An antibody Fv against Granulicatella acylphosphatase

The starting design is an antibody Fv that sits across two helices of Granulicatella acylphosphatase and the neighboring loops and strands.

Target: MITRQIRVWGRVQGVGFRFFTQQLAIQLEITGTVQNKMDGSVLAVAQGEPNAVNRFIERVKASTSPYGRVDRYEECSLMDAPLFTKFEII

Starting design: VH: EVQLLESGGGVVQPGGSLRLSCAASGFTLSDHVMNWVRQAPGRGLEWVSAIIQDEDDTYYADSVKGRFTISRDNSKNTLYLQMNSLRAEDTAVYYCAKKDFEVGPDGTGQLKGYWGQGTLVTVSS VL: DIVMTQSPLSLPVTPGEPASISCRSSQSLLHLDVLTMLDWYLQKPGQSPQLLIYLASNRASGVPDRFSGSGSGTDFTLKISRVEAEDVGVYYCMQIKQLPPTFGQGTRLEIK

Modelled complex:
């Protein structure tokens, strides 16, 4: 079980990005969070089986919303993440 | 409470113009994708136009491209559809609509659709 | 544009009997290899459309469990296990995979 973080910029707010990201997480059995940030970015934290987390991260880079567009991203591993029991929009 | 209220419909000659308005309340209009959808009498639904952020992110059905312009006035929280060069086939009830992603108490997101009551546009000679 | 084709266009049913409505897309509605980008709407007589099913199989809030959606790729089905009088109206499928979103032509469900 691993935890990774990805932050995306672009047309990522107001397009249902958080909702589609949560639906993706449910299908891939990922726990964690997704939130809008004040700079217009979306921040996702994904915890789960390593292959599933990596699939989740790659799909987020391709925009989870069909109306969205990811222009750039930053990602990292989280070493001290808490245990997540569900995938929440916060 | 989210509400959408269309106005500006009426009877107009072919080649004429109308501007439809959709007054929004209960949310900030600029934070959402907004749509116009129309329905000719006795016919099905046809998507017409959407605005995502501003005039640079506008989209149109081929049937109205070049004749219709979607816009919004954020100070009035109002969506517009400027319709020029109207044709008989543009006769329809016009709805403004949005989909919203609401977060429940447990962090679960929901897809919810909101539609106005519609405004009738009749293009008749 | 993605063309959405519904069948049948008219569906007379006897109350209490099942009903099935098909929708086909001109290209796959699968997004990110996992999400099926299809919604179903019901427009009851004299009303604005209402969301019934989203992402092919999820019931919207307040939709009875006699409604179910299924399918993937290009072929989709809405089923009503036991039709009730209040289910009368026109059913539309709608793809949301790409802009412009597009509707099927509608299926009129009527009590016979």
């Amino acid at each position: 079980m691993i935890t990774r973080q990805i932050r995306v910029w672009g047309r990522v707010q107001g397009v249902g990005f958080r909702f589609f990201t949560q639906q993706l997480a449910i299908q891939l059995e990922i726990t964690g969070t997704v939130q809008n940030k004040m700079d217009g970015s979306v921040l996702a934290v994904a915890q789960g089986e390593p292959n599933a987390v990596n699939r989740f991260i790659e799909r987020v880079k391709a925009s989870t919303s069909p109306y969205g567009r990811v222009d750039r991203y930053e990602e990292c591993s989280l070493m001290d993440a808490p245990l997540f029991t569900k995938f929440e929009i916060i | 409470e989210v509400q959408l209220l269309e106005s500006g419909g009426g009877v107009v000659q072919p080649g004429g113009s109308l501007r439809l308005s959709c007054a929004a309340s209960g949310f900030t209009l600029s934070d959402h994708v907004m749509n116009w959808v129309r329905q000719a009498p006795g016919r099905g639904l046809e998507w017409v136009s959407a605005i995502i952020q501003d005039e640079d992110d506008t989209y149109y059905a081929d049937s109205v491209k070049g004749r219709f312009t979607i816009s919004r006035d954020n100070s009035k929280n109002t969506l517009y559809l400027q319709m020029n060069s109207l044709r008989a086939e543009d006769t329809a009830v016009y709805y403004c609509a949005k989909k919203d992603f609401e977060v429940g108490p447990d962090g679960t997101g929901q897809l919810k659709g909101y539609w106005g009551q519609g405004t009738l546009v009749t293009v008749s000679s | 544009d993605i063309v959405m084709t519904q069948s049948p266009l008219s569906l007379p049913v006897t109350p209490g009997e099942p009903a099935s409505i098909s929708c086909r897309s001109s290209q796959s509605l699968l997004h990110l290899d996992v999400l099926t980008m299809l919604d179903w709407y019901l427009q009851k007589p004299g009303q604005s459309p209402q969301l019934l099913i989203y992402l092919a199989s999820n019931r919207a809030s307040g939709v009875p469990d006699r409604f179910s959606g299924s399918g993937s790729g290009t072929d989709f089905t809405l089923k009503i296990s036991r039709v009730e009088a209040e289910d009368v109206g026109v059913y539309y499928c709608m793809q949301i995979k790409q802009l412009p979103p597009t509707f099927g032509q509608g299926t009129r469900l009527e009590i016979k």

All structures and outcomes here are unverified predictions from a structural model, not measurements. Numbering is sequential along each chain; binder residues are marked VH or VL, and unmarked residues are the target's.

VH CDR-H2 meets R11 and V15, while CDR-H3 covers F19 and makes backbone hydrogen bonds to Q22 and I89. VL reaches F19, F20, Q23, R59 and the loop from T64 to Y67. Each variant is made from the working design, the best so far, and compared with it.

The first variant is VH Y59S + VL L55S. The tyrosine hydrogen-bonds to R11, and the leucine rests against F19 and Q23. Predicted binding is greatly diminished, and the model finds no reliable placement for the binder. Serine is probably too short for either role, though the two effects cannot be separated.

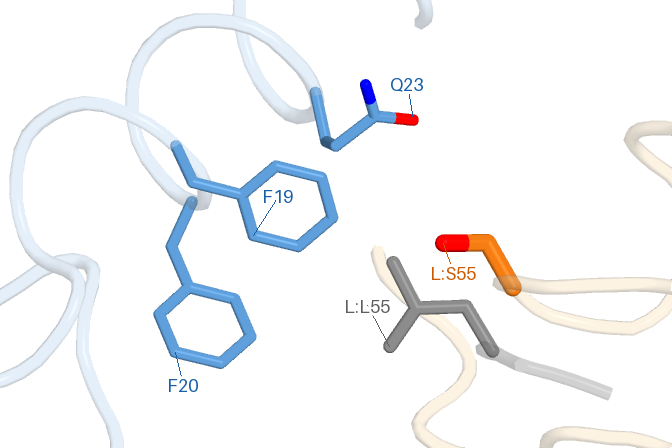
VL L55S near F19, F20 and Q23, with the old side chain gray, the new one orange and target residues blue. Dashes in these pictures mark polar contacts in a single prediction; the discussion ignores those that don't recur across predictions.

VL L99F replaces a CDR-L3 leucine lying against Y67. In this model, the edit leaves the binder better at binding the target. Phenylalanine keeps that contact, while VL V34 gains Q27 and VL L55 gains F20. An aromatic ring may suit the tyrosine and help settle nearby loops. The edit enters the working design.

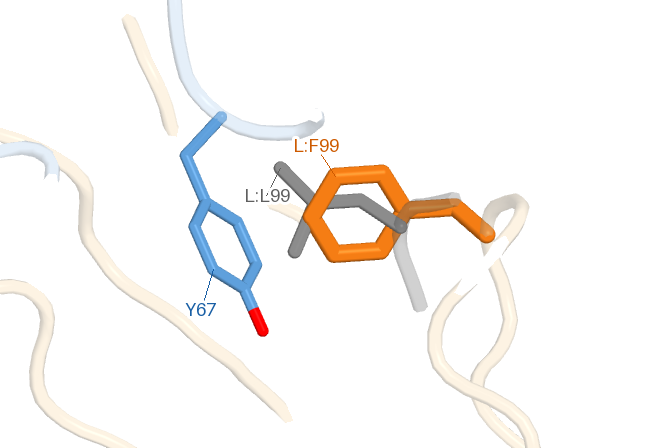
VL L99F beside Y67.

VL L32W changes a leucine that touches R59 and T64 and hydrogen-bonds to R59 through its backbone. The edit hurts computed binding badly. Tryptophan keeps R59 but meets A62 instead of T64; VL H31 loses its bond to the T64 backbone, and VH F101 loses F20. The large ring seems to shift CDR-L1 out of its seat.

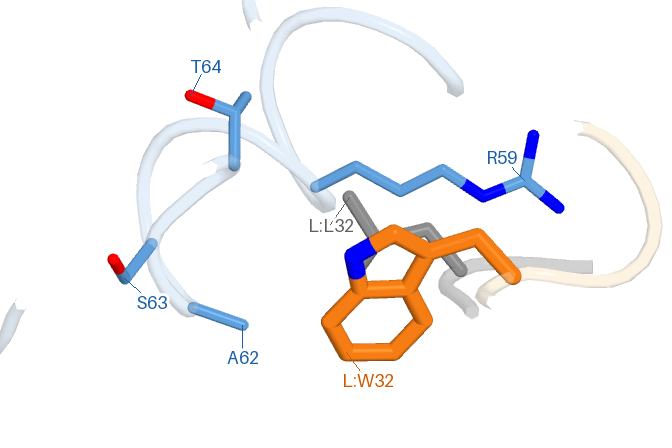
VL L32W with R59, A62, S63 and T64.

VL Y54W enlarges a framework tyrosine resting on F19. Against the working design, the predicted hold is neither firmer nor looser. Tryptophan meets Q23 instead, and VH V103 picks up F19 as VH L111 loses it and VH F101 loses F20. The exchanges apparently cancel, and the tyrosine stays.

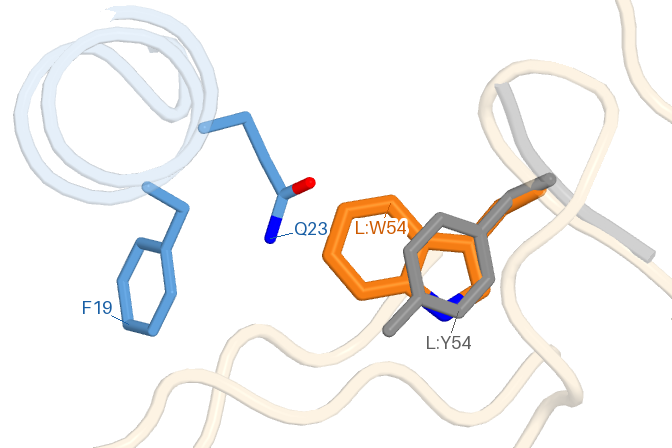
VL Y54W near F19 and Q23.

VH V103P alters a CDR-H3 valine in contact with I89. Under this edit, modelled binding is better. Proline still touches I89, and VL L55 loses F20, so contacts alone do not explain the gain. Proline restricts the backbone and may steady the loop in its bound shape. It is carried forward.

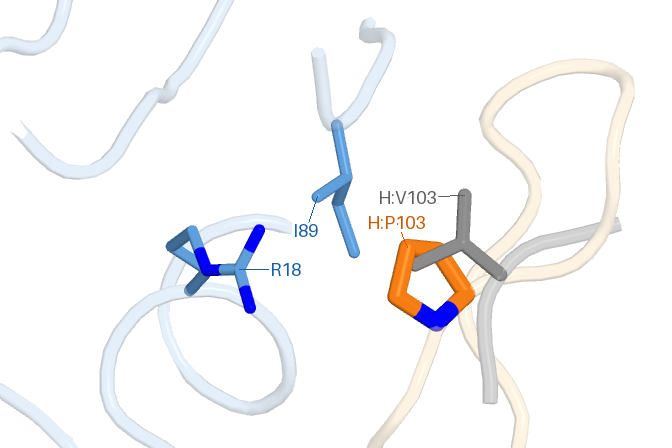
VH V103P with R18 and I89.

In VH Q53L + VL M37L, the outgoing glutamine lies along R11 and hydrogen-bonds to the Q13 backbone, while the methionine touches F20 and P66. Predicted binding is enhanced. VH L53 keeps only R11, VL L37 keeps only P66, and VL V34 loses L24. Leucine may suit the nonpolar stem of arginine and the proline ring, but neither edit can be credited alone. Both join the working design.

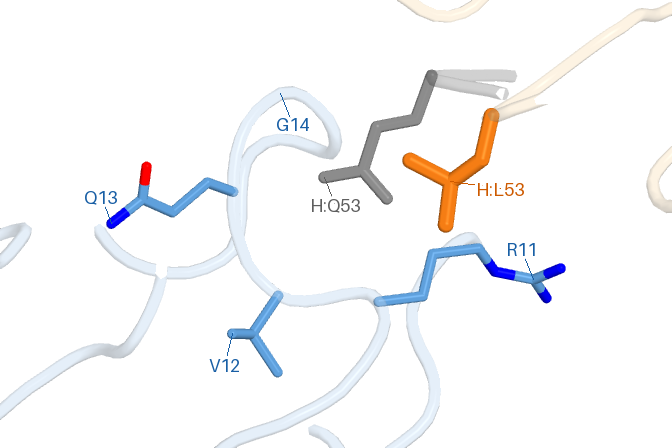
VH Q53L beside R11, V12, Q13 and G14.

VL L35S shortens a leucine set against Q23 and L24. In this model, it leaves the binder far worse at binding. Serine only grazes F20 and Q23, and VL L32 loses T64, although VL V34 gains L24 and VL L55 gains F20. A small polar group probably leaves this helix face poorly covered.

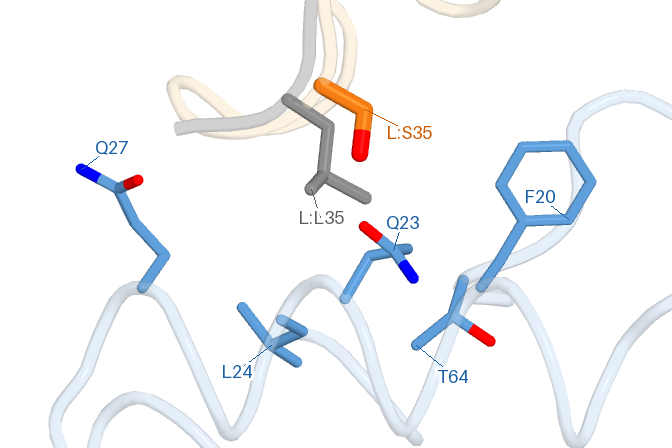
VL L35S among F20, Q23, L24, Q27 and T64.

VH Q110E puts a charge on a glutamine that just brushes F19. The edit neither helps nor hurts computed binding. Glutamate makes the same faint contact, suggesting that this side chain contributes little. It is not adopted.

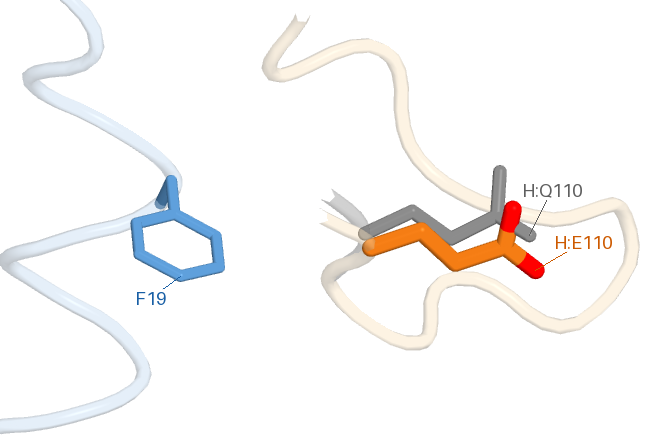
VH Q110E near F19.

VL P101L replaces a proline with no lasting target contact. The predicted hold is about as firm as before. Leucine skims Y67 and VL H31 gains P66; VH F101 trades G16 for Q22 and I89, while VH V33 loses Y67 and VH I52 loses R11. These shifts seem to balance, and the proline remains.

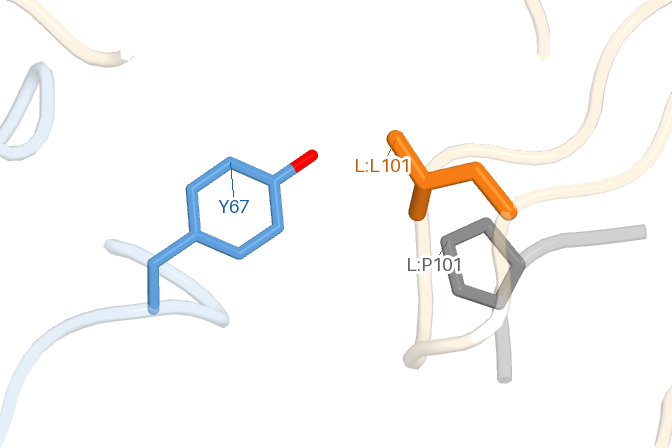
VL P101L near Y67.

VH Y59R + VL L55D changes a tyrosine that now only grazes R11 and the leucine against F19 and Q23. Under these edits, modelled binding is much worse. The new arginine brings positive charge close to R11, and the aspartate leaves F19 and hardly reaches Q23, though VL N58 gains a hydrogen bond to Q23. Repulsion, lost nonpolar cover or both may be responsible. As with the serine pair, neither position is tested alone.

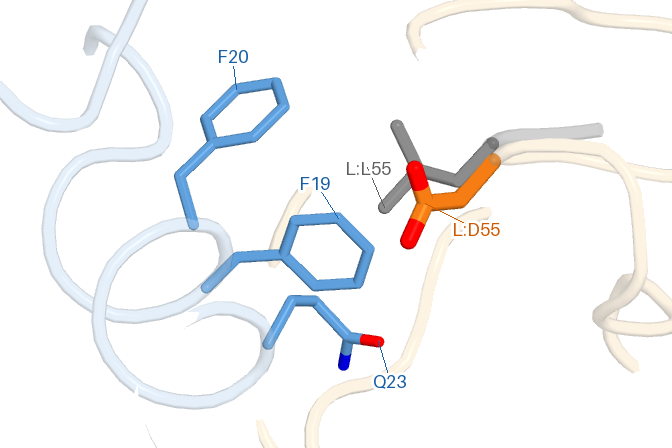
VL L55D with F19, F20 and Q23.

VH E102W replaces a glutamate at the fringe of R18. Predicted binding is sharply diminished. Tryptophan finds no steady partner. VH F101 loses G16 and F19 and VH V33 loses Y67, and new contacts elsewhere with V15, P66 and I89 do not compensate. Added bulk or lost charge may disturb CDR-H3.

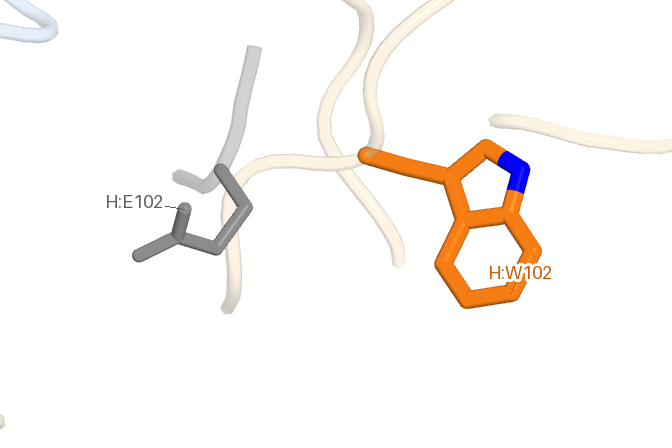
VH E102W, with the old binder laid onto the new pose and no target residue close enough to draw.

VH E102Y puts a smaller aromatic in place of the same glutamate near R18. In this model, the binder is again far worse at binding. Tyrosine makes no lasting contact, and other contacts hold. Both aromatics remove a negative charge near R18, so electrostatic attraction may matter here despite the faint contact.

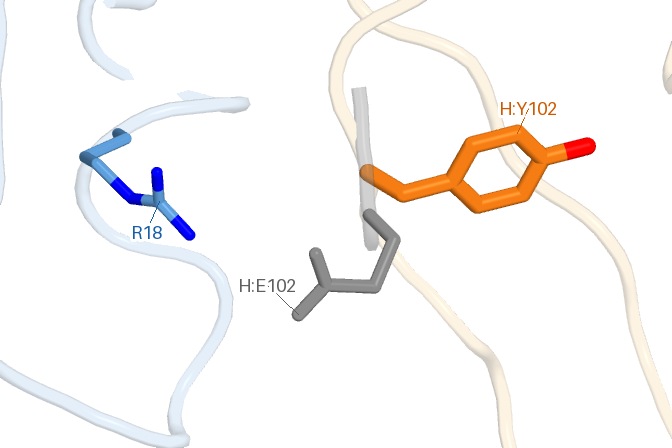
VH E102Y near R18.

VL H31L + VL L37Y replaces the histidine bonded to the T64 backbone and the leucine against P66. The pair hurts computed binding severely, leaving no dependable pose. Leucine cannot supply the side-chain hydrogen bond, and tyrosine may crowd P66; either could account for the loss.

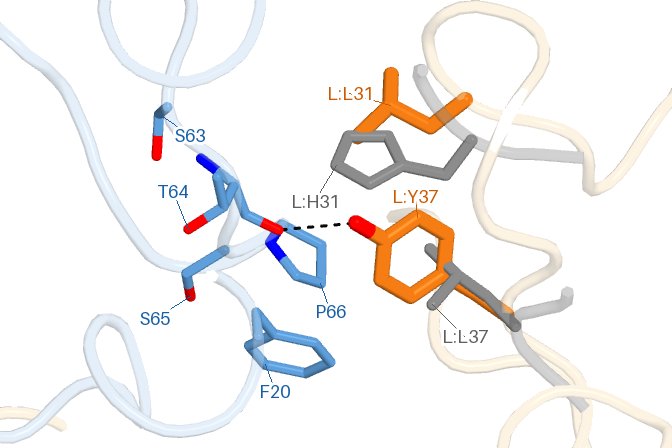
VL H31L + VL L37Y with F20 and the loop from S63 to P66.

VH G109L adds a side chain to a glycine whose backbone hydrogen-bonds to Q22. The predicted hold is far looser, and the binder cannot be placed with confidence. This turn probably needs the small size or backbone freedom of glycine.

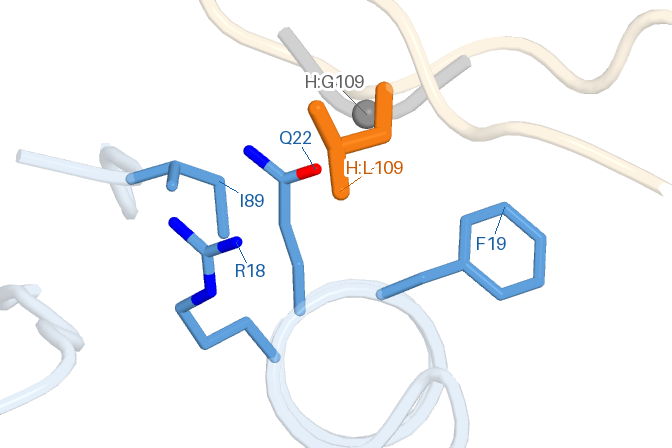
VH G109L among R18, F19, Q22 and I89.

VH T108A trims the adjacent threonine, which lightly touches Q22. Under this edit, modelled binding is much worse. Alanine has no stable contact. VH F101 trades G16 for Q22 and I89, VH I52 trades R11 for V15, and VH V33 loses Y67. Similar shifts are tolerated with VL P101L, so they hardly explain the loss; threonine may instead support the loop's shape.

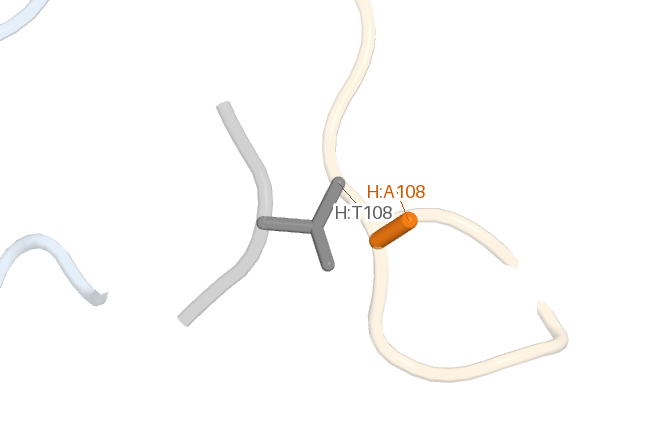
VH T108A, with the old binder laid onto the new pose and no target residue near enough to draw.

VL D33W + VL I96F replaces an aspartate salt-bridged to R59 and an isoleucine that skims F20, P66 and Y67. Predicted binding is preserved. Tryptophan lies against R59, and phenylalanine makes fuller contact with F20, P66 and Y67. VL H31 now rests against T64, and L24 passes from VL L35 to VL L32. Added packing may offset the lost salt bridge. The pair is not kept.

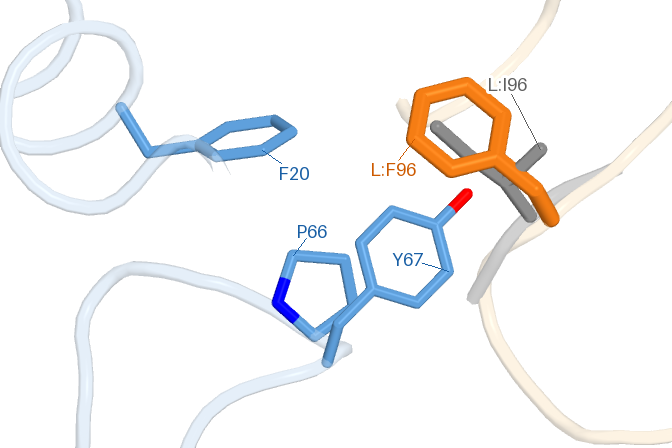
VL I96F with F20, P66 and Y67.

The best design overall carries VH Q53L + VH V103P + VL M37L + VL L99F. Its predicted binding is far better than that of the start, and its interface is modelled with confidence.

Final design: VH: EVQLLESGGGVVQPGGSLRLSCAASGFTLSDHVMNWVRQAPGRGLEWVSAIILDEDDTYYADSVKGRFTISRDNSKNTLYLQMNSLRAEDTAVYYCAKKDFEPGPDGTGQLKGYWGQGTLVTVSS VL: DIVMTQSPLSLPVTPGEPASISCRSSQSLLHLDVLTLLDWYLQKPGQSPQLLIYLASNRASGVPDRFSGSGSGTDFTLKISRVEAEDVGVYYCMQIKQFPPTFGQGTRLEIK

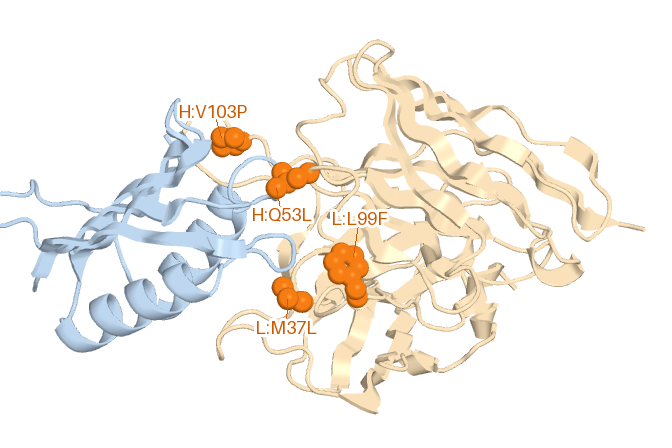
The final complex, with the target pale blue, the binder pale orange and side chains that differ from the start as orange spheres.

The predictions favor nonpolar cover over the helix bearing F19, F20, Q23 and L24, supplied by VH F101, VH L111, VL L35 and VL L55, with an aromatic at VL 54. At Q22 and I89 they favor backbone hydrogen bonds from CDR-H3, with proline at VH 103, glycines at VH 107 and 109, threonine at VH 108 and glutamate at VH 102. R11 is served by the acid VH D57 and the aliphatic VH I52 and VH L53. The region from R59 to Y67 suits a hydrogen-bonding residue at VL 31, leucines at VL 32 and 37, and phenylalanine at VL 99; the salt bridge from VL D33 appears replaceable, at least alongside VL I96F.

The model disfavors large aromatics at VL 32 and VH 102, bulk at VH 109, alanine at VH 108 and serine at VL 35. On the weaker evidence of paired edits, it also disfavors small polar residues at VL 55, positive charge facing R11, and leucine at VL 31 with tyrosine at VL 37.